Antibody Fv design against bacterial Immunity protein 10

Target, Immunity protein 10: MKIELEIKTINISDNIDDGYKMISFGDNEIEENIENYVIIQRANAFDSQDEKLGMNNYYIEYNDQSNSGYGACEKIVLDNNILDFIFPVKKEIDISEIILKLDLKKYDKEKLINYLQIILGNSFEIKN

Starting Fv, with heavy (HC) and light (LC) chains each numbered sequentially: VH: EVQLLESGGGVVQPGGSLRLSCAASGFTNNDGPMNWVRQAPGRGLEWVSAIRGVFTRRYYADSVKGRFTISRDNSKNTLYLQMNSLRAEDTAVYYCAKGPHFSGSSPGFSDSIYWGQGTLVTVSS VL: DIVMTQSPLSLPVTPGEPASISCRSSQSVPQLYTPDLLDWYLQKPGQSPQLLIYLVSERFSGVPDRFSGSGSGTDFTLKISRVEAEDVGVYYCMQSLSYPKTFGQGTRLEIK

A model of the two together, with the target as the first chain:
């Protein structure tokens, strides 16, 4: 199943005291009206428990913890204003792709790309 | 150290209202999930409501939808549960609970690691 | 809603002997690559619940190693290798994969 979202809100969180970096993408300008969202996060440092549990990677969540995972994507591609999360094909997993249509005119594109790279690491690439 | 302290419980007639508070201390400001969980006398635990701080999403058990409202005041580090149209079956100890946090671990999930002492709500004629 | 079913509901044990508690969910939750979000709590008499096990098998800080959790899919188990008197109370499993979050009915562990 492919998920396509028109993103109206992007927030970047980098709180040193919280120990992680996060980007949140919402489908409405008004927070109370957001129906669909994507969150990506990465801990500033990983420990042995993170490695044991497979949590030594970025985290992605779509709408609910049941649609979440660590290092779950085969690759993530930013092509102009399209941010595309591509998942491996598996029988147990219904979501194959999440496509975010971004409105980058309202946001600091350089800052967003920087945090995308930091959070997503080697899984992330820019086409254009 | 994280501490949660519930208050606002009491005796109320059916159809009445109460507002529960949960004062939180010992953690930095974050948007982690907070929950209300209740336990009727002699009964098991029942999840009631949650608030998640990312986009301030609010969730309710079907048994309380439309009657209960969860909210948070970040300036006071306090979680609230406004309970309206109370019924006898709402009689319970109400716990405030913050989601499990993996010390030194990546955030992202788990709802209950810190529990308050509970506050008793009694709905009787 | 995901229904969590525990068995047994009452568990009398002799001190020093093992105990086992089963928890079953009414359905698997479709997910990307999330670890199973299945926790175990103990509520000792007169106390608030306390976390024992999270993520199916991870002991919370300070929990003795005689407690262990296992399982996957819809079937989960909490084991106590040697029950001690301080272990009496009601044990709950809880799923937190999707809303509403749900608890099992509880298993009352008592010393015979």
């Amino acid at each position: 199943m492919k998920i396509e979202l028109e993103i109206k809100t992007i927030n970047i969180s980098d709180n040193i005291d919280d120990g992680y970096k996060m980007i949140s993408f919402g489908d409405n300008e008004i927070e109370e009206n957001i129906e669909n969202y994507v969150i990506i996060q990465r801990a500033n440092a990983f420990d042995s428990q993170d490695e044991k549990l497979g949590m030594n990677n970025y985290y992605i969540e779509y709408n609910d913890q049941s649609n979440s995972g660590y290092g779950a994507c085969e690759k993530i591609v930013l092509d102009n204003n399209i941010l595309d999360f591509i998942f491996p094909v598996k029988k147990e997993i219904d979501i194959s792709e999440i496509i975010l249509k971004l409105d980058l005119k309202k946001y600091d594109k350089e800052k967003l790309i920087n945090y995308l790279q930091i959070i997503l690491g080697n899984s992330f690439e820019i086409k254009n | 150290e994280v501490q949660l302290l519930e208050s606002g419980g009491g005796v109320v007639q059916p159809g009445g209202s109460l507002r529960l508070s949960c004062a939180a201390s010992g953690f930095t400001n974050n948007d982690g999930p907070m929950n209300w969980v209740r336990q009727a006398p002699g009964r098991g635990l029942e999840w009631v409501s949650a608030i998640r701080g990312v986009f301030t999403r609010r969730y309710y058990a079907d048994s309380v939808k439309g009657r209960f409202t969860i909210s948070r005041d970040n300036s006071k580090n306090t979680l609230y549960l406004q309970m309206n149209s109370l019924r006898a079956e709402d009689t319970a100890v109400y716990y405030c609970a913050k989601g499990p946090h993996f010390s030194g671990s990546s955030p992202g999930f788990s709802d209950s690691i810190y529990w308050g002492q509970g506050t008793l709500v009694t709905v009787s004629s | 809603d995901i229904v969590m079913t525990q068995s047994p509901l009452s568990l009398p044990v002799t001190p020093g002997e093992p105990a086992s508690i089963s928890c079953r969910s009414s359905q698997s939750v479709p997910q990307l690559y999330t670890p199973d979000l299945l926790d175990w709590y103990l509520q000792k008499p007169g106390q608030s619940p306390q976390l024992l096990i999270y993520l199916v098998s991870e002991r919370f800080s300070g929990v003795p190693d005689r407690f262990s959790g296992s399982g996957s899919g819809t079937d989960f188990t909490l084991k106590i290798s040697r029950v001690e008197a301080e272990d009496v109370g009601v044990y709950y499993c809880m799923q937190s994969l999707s809303y509403p979050k749900t608890f099992g009915q509880g298993t009352r562990l008592e010393i015979k």

All structures and binding effects here are computed, not measured, and may be mistaken.

What happens when HC T28N, LC Y33L and LC E58W are made together? Predicted binding is weaker, so the starting Fv remains the working design. HC Thr28 in CDR-H1 loses its hydrogen bond to target Asp18. In CDR-L1, LC Tyr33 lay against target Ala72, Pro88 and Lys90, which leucine fails to do. In CDR-L2, tryptophan rests on target Gln49 and Lys52 but lacks the salt bridge of LC Glu58 to that lysine. Any of these losses could matter.

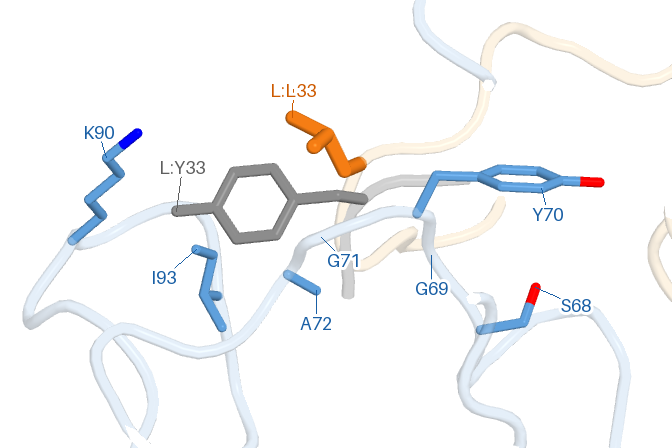
LC Y33L near target Ser68, Tyr70, Ala72 and Lys90, with the old side chain gray, the new one orange and target residues blue. Here and below, any dashes link polar atoms that lie close in one sampled model; some don't hold up in repeat predictions, and the text doesn't count them.

How do LC Q31K and LC L97V fare? Predicted binding is about the same, and neither is kept. The new CDR-L1 lysine leans on target Ser66, which glutamine only grazed. In CDR-L3, valine replaces the backbone hydrogen bond between LC Leu97 and that serine with simple packing, perhaps an even trade.

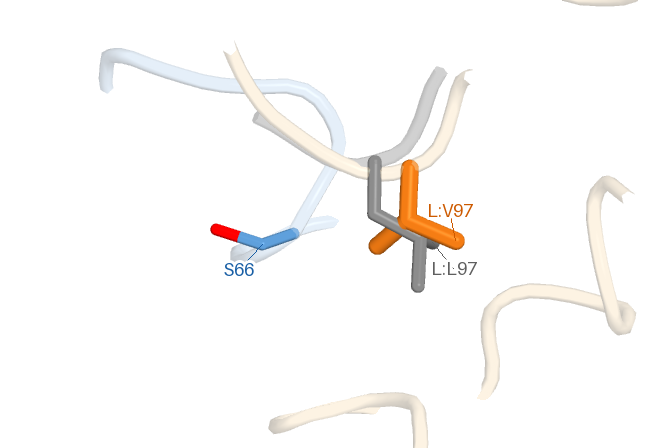
LC L97V beside target Ser66.

What about HC F55V, HC S110Y and LC L55Y? The calculation shows no clear preference, and the working design stands. HC Phe55 in CDR-H2 covers target Ser24, Phe25, Gly26, Glu31, Ile34 and Tyr37, whereas the smaller valine meets Tyr37 and Ile39. The CDR-L2 tyrosine adds packing on target Leu53 and Met55, which may compensate. HC position 110 in CDR-H3 has no lasting contact either way.

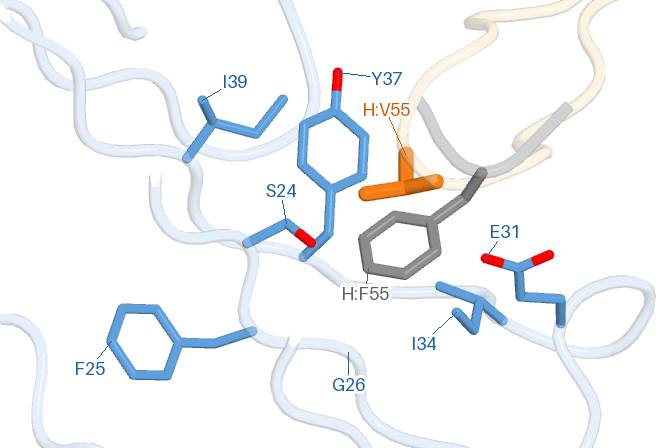
HC F55V among target Ser24, Phe25, Ile34, Tyr37 and Ile39.

Do HC T28S, HC S106R and LC S98T make a difference? Predicted binding hardly moves, so they are set aside. In CDR-H3, arginine forms a salt bridge with target Asp50, where HC Ser106 offered a backbone hydrogen bond. However, HC Ser105 loses its own bond to Asp50, and HC position 28 its bond to target Asp18, possibly cancelling the gain. LC position 98 in CDR-L3 stays peripheral.

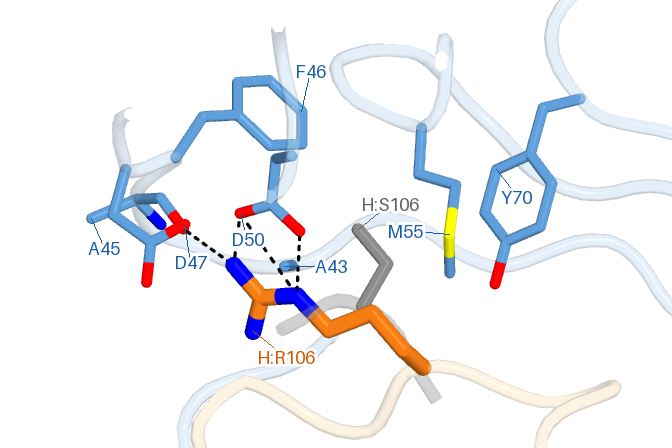
HC S106R near target Ala45, Asp50 and Met55.

What follows from HC S105Y, LC L32M and LC L55I? The set is computed to be neutral and is not adopted. Tyrosine at HC position 105 gives up target Asp50 for packing on Met22 and Ile39 and a backbone bond to Tyr59. In CDR-L1, methionine keeps the contacts of LC Leu32 with target Asn67, Ser68 and Phe87 and also reaches Ile93. Isoleucine settles against target Leu53. The extra packing brings no evident advantage.

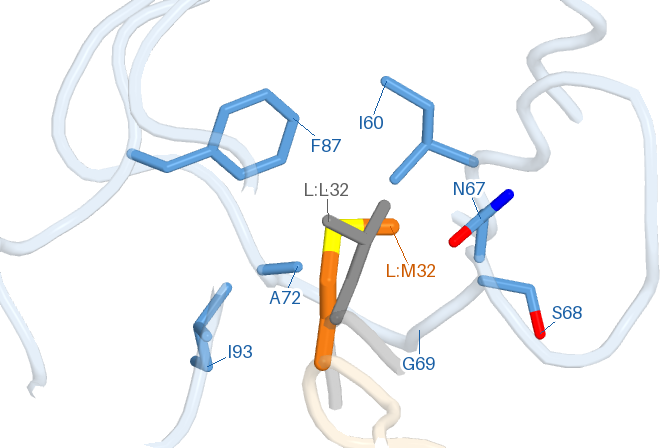
LC L32M near target Asn67, Ser68, Phe87 and Ile93.

What is the effect of HC F55D, LC T34I and LC L55I? Predicted binding is much weaker, and all are discarded. No reliable bound arrangement emerges, so explanations rest on the old contacts. Aspartate puts a charge where HC Phe55 covered a partly nonpolar surface, and isoleucine lacks the hydroxyl of LC Thr34, a CDR-L1 residue that hydrogen bonded to target Ser68. LC L55I, tolerated in the previous trial, is a less likely cause.

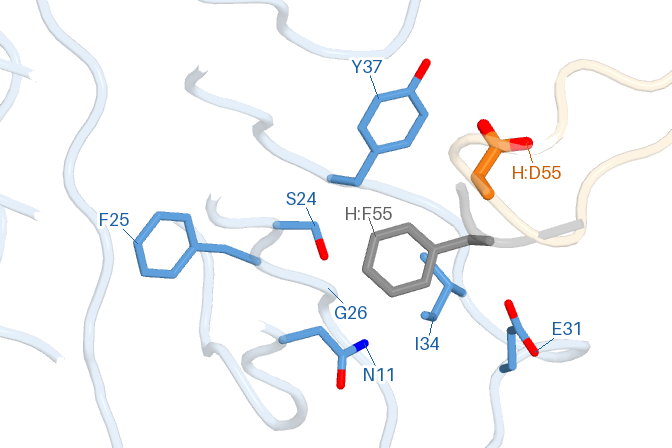
HC F55D, with the variant overlaid on the earlier design's pose, near target Ser24, Phe25, Glu31, Ile34 and Tyr37.

Where do HC R52M, LC T34S and LC Y99H lead? They are predicted to impair binding and are dropped. Uncharged methionine cannot keep the salt bridge from HC Arg52 in CDR-H2 to target Glu61. Serine retains a hydroxyl, yet loses the bonds of LC Thr34 to target Ser68, so threonine's branched shape may help position the loop. LC position 99 in CDR-L3 only brushes target Asp64 in either form.

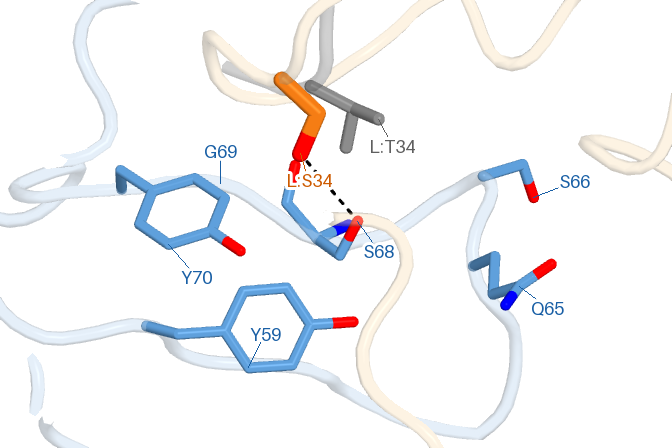
LC T34S near target Ser68, Gly69 and Tyr70.

How does the Fv respond to HC R52Q, HC S105G and LC V29N? This combination is disfavored by the calculation, leaving the working design unchanged. Glutamine hydrogen bonds to target Tyr37 in place of the salt bridge to Glu61, and glycine has no side chain to offer target Asp50. LC position 29 in CDR-L1 loses a faint contact with target Ser66. The lost bonds to acidic residues are plausible causes, though neither is isolated.

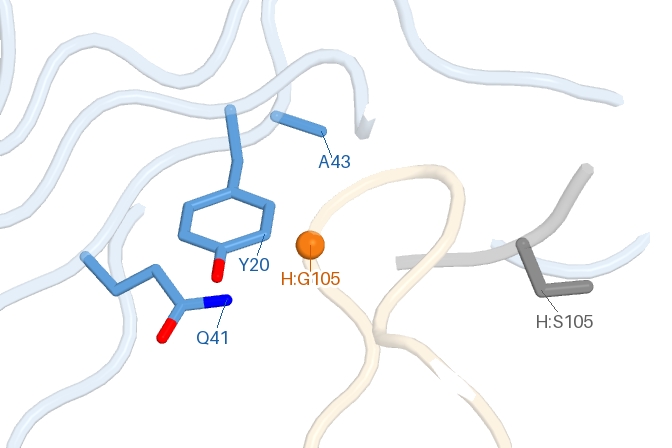
HC S105G, with the old binder overlaid on the new pose, near target Tyr20, Gln41 and Ala43.

And HC R57S with LC L37K? The pair is computed to be unfavorable and is not retained. HC Arg57 in CDR-H2 bonds to the backbone of target Ile34 and lies against Tyr37, a reach that serine cannot match. In CDR-L1, lysine turns the packing of LC Leu37 on target Gln65 into a hydrogen bond. HC Phe109 in CDR-H3 also leaves target Tyr59 and Tyr70, so the cost may be shared.

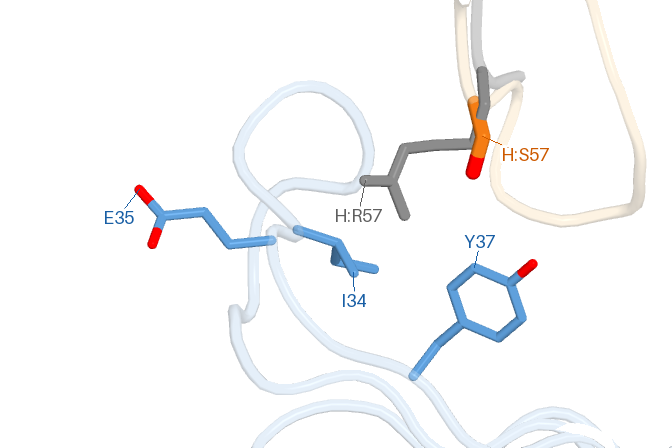
HC R57S near target Ile34, Glu35 and Tyr37.

What comes of HC F102I, HC G108T and HC D111E, all in CDR-H3? Predicted binding is essentially unchanged, and none goes forward. Isoleucine finds target Tyr20, where phenylalanine had no stable partner. Threonine packs against target Tyr59 as HC Phe109 leaves it, perhaps merely exchanging one contact for another. Glutamate, like aspartate, only skims target Gln65.

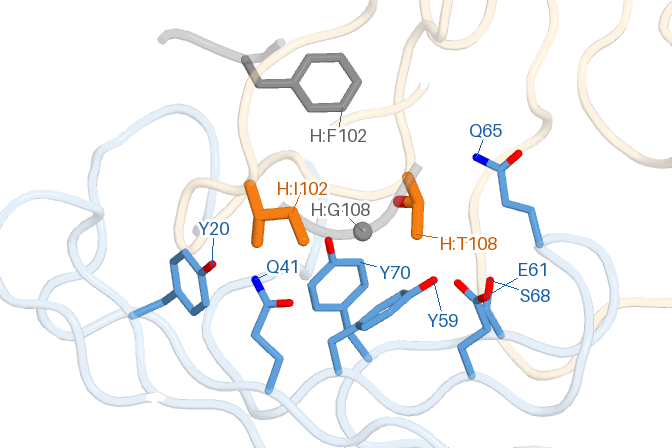
HC F102I and HC G108T, with the old binder overlaid on the new pose, near target Tyr20, Tyr59 and Gln65.

What do HC S105H and LC L32W do? Predicted binding is stronger, and both enter the working design. Histidine preserves serine's hydrogen bond to target Asp50 and also packs against it. Tryptophan keeps leucine's contacts and extends to target Ile93 and Ile95. Its broad ring plausibly covers this hydrophobic loop surface better than leucine or methionine, although the two mutations were not tested separately.

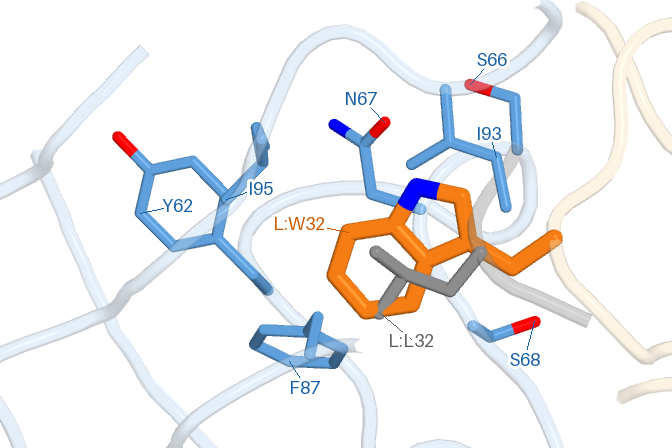
LC L32W near target Asn67, Ser68, Phe87, Ile93 and Ile95.

On that background, how do HC R52Y and LC Y33F perform? They are computed to be roughly neutral and are left out. Tyrosine replaces the salt bridge to target Glu61 with a hydrogen bond and packing. Methionine and glutamine both let go of Glu61, so engaging it may matter more than carrying a charge. Phenylalanine preserves most contacts of LC Tyr33, suggesting that its hydroxyl is dispensable.

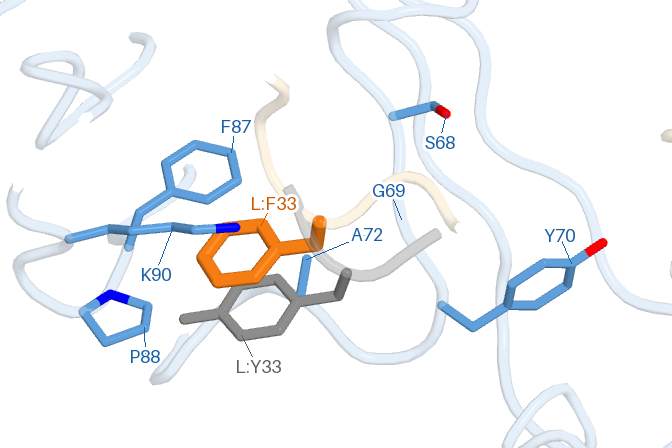
LC Y33F near target Ser68, Ala72, Pro88 and Lys90.

What results from HC D31L, HC Y59I and LC L55F? The mutations are predicted to weaken binding, and the working design stays. The HC sites, in CDR-H1 and CDR-H2 respectively, have little or no target contact, while phenylalanine adds packing on target Leu53 and Met55. These contacts do not explain the outcome. The effect may be indirect, since HC Arg57 trades its bonds to the target backbone at Ile34 and Glu35 for one at Asn63.

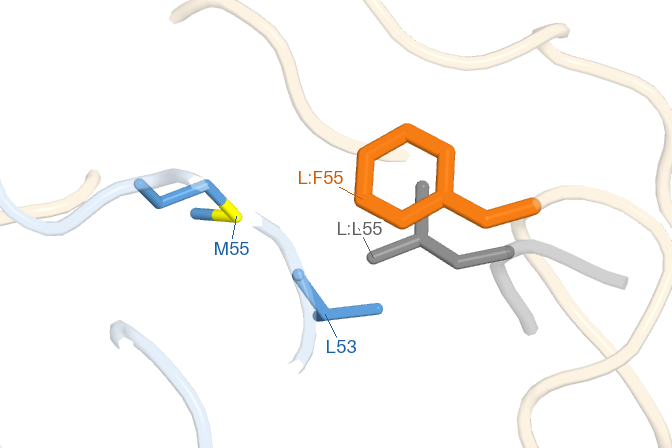
LC L55F beside target Leu53 and Met55.

What if HC F55D is paired with HC S106Y? The calculation strongly disfavors the pair, and neither is kept. Aspartate loses the broad packing of HC Phe55 and sits near the like charge of target Glu61. HC position 106 still bonds to target Tyr70, now through its backbone. Both trials with this aspartate fare far worse while valine was tolerated, which suggests that the site needs a nonpolar side chain.

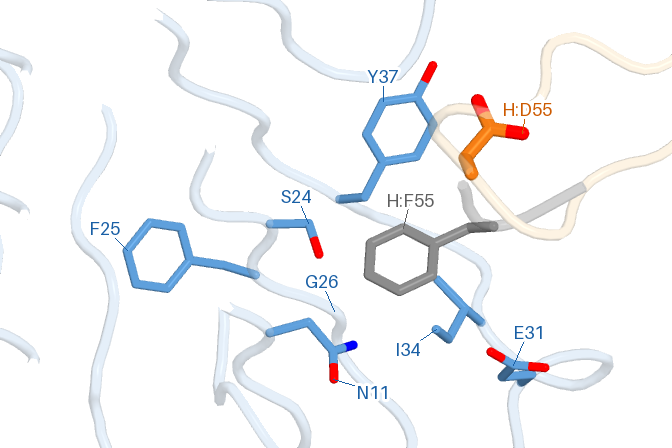
HC F55D near target Ser24, Phe25, Glu31, Ile34 and Tyr37.

How do HC N29S, LC Y33S and LC L97F compare with the working design? They are predicted to improve binding, and all are carried forward. HC position 29 in CDR-H1 loses a hydrogen bond to target Asp18. LC Ser33 sheds tyrosine's packing and moves its backbone bond from target Ser68 to Tyr70, where LC Pro35 now also packs. LC Phe97 restores the backbone bond to target Ser66 that leucine made in the starting Fv. Better backbone pairing may outweigh the lost contacts, but no single mutation can be credited.

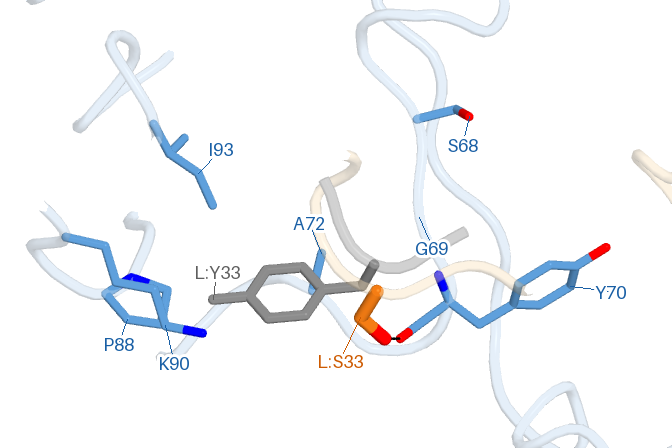
LC Y33S near target Ser68, Tyr70, Ala72, Pro88 and Lys90.

What is the outcome of LC S57G and LC E58M in CDR-L2? Predicted binding is weaker, so the working design is retained. Glycine removes only glancing contacts with target Lys52 and Leu53. Methionine still packs on target Gln49 and Leu53 but loses glutamate's hydrogen bond to Gln49 and salt bridge to Lys52. As with tryptophan earlier, packing appears a poor substitute for the charge pair.

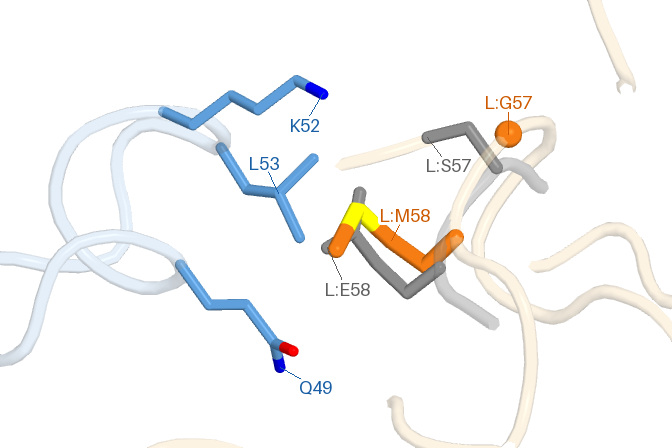
LC E58M and LC S57G near target Gln49, Lys52 and Leu53.

Which design is best overall? It carries HC N29S and S105H with LC L32W, Y33S and L97F, and is predicted to bind more strongly than the start, with a confidently modelled interface.

Final Fv: VH: EVQLLESGGGVVQPGGSLRLSCAASGFTSNDGPMNWVRQAPGRGLEWVSAIRGVFTRRYYADSVKGRFTISRDNSKNTLYLQMNSLRAEDTAVYYCAKGPHFSGHSPGFSDSIYWGQGTLVTVSS VL: DIVMTQSPLSLPVTPGEPASISCRSSQSVPQWSTPDLLDWYLQKPGQSPQLLIYLVSERFSGVPDRFSGSGSGTDFTLKISRVEAEDVGVYYCMQSFSYPKTFGQGTRLEIK

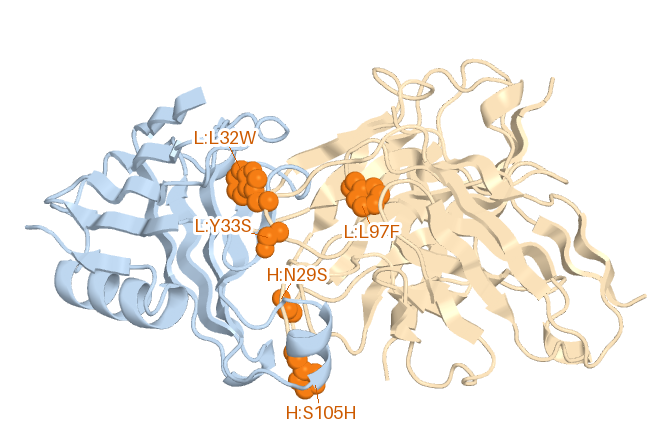
The final complex, with the target pale blue, the binder pale orange and side chains that differ from the start as orange spheres.

What does this target want from a binder? The predictions favor a large aromatic residue at LC position 32, against target Phe87, Ile93 and Ile95, and a nonpolar one at HC position 55, over target Phe25, Ile34 and Tyr37. They favor backbone hydrogen bonds from LC Trp32, Ser33 and Phe97 to target Ser68, Tyr70 and Ser66. The preferred polar partners are LC Glu58 for target Lys52, HC Arg52 (or tyrosine) for target Glu61, and HC Arg57 for the target backbone at Ile34 and Glu35. HC His105 and LC Thr34 belong to the favored design, though neither shows a clear target contact in the final model.

Since mutations came in groups, these preferences are inferences. The calculations argue most strongly against aspartate at HC position 55, and also against giving up the partners of target Glu61 and Lys52, shortening HC Arg57 or replacing LC Thr34.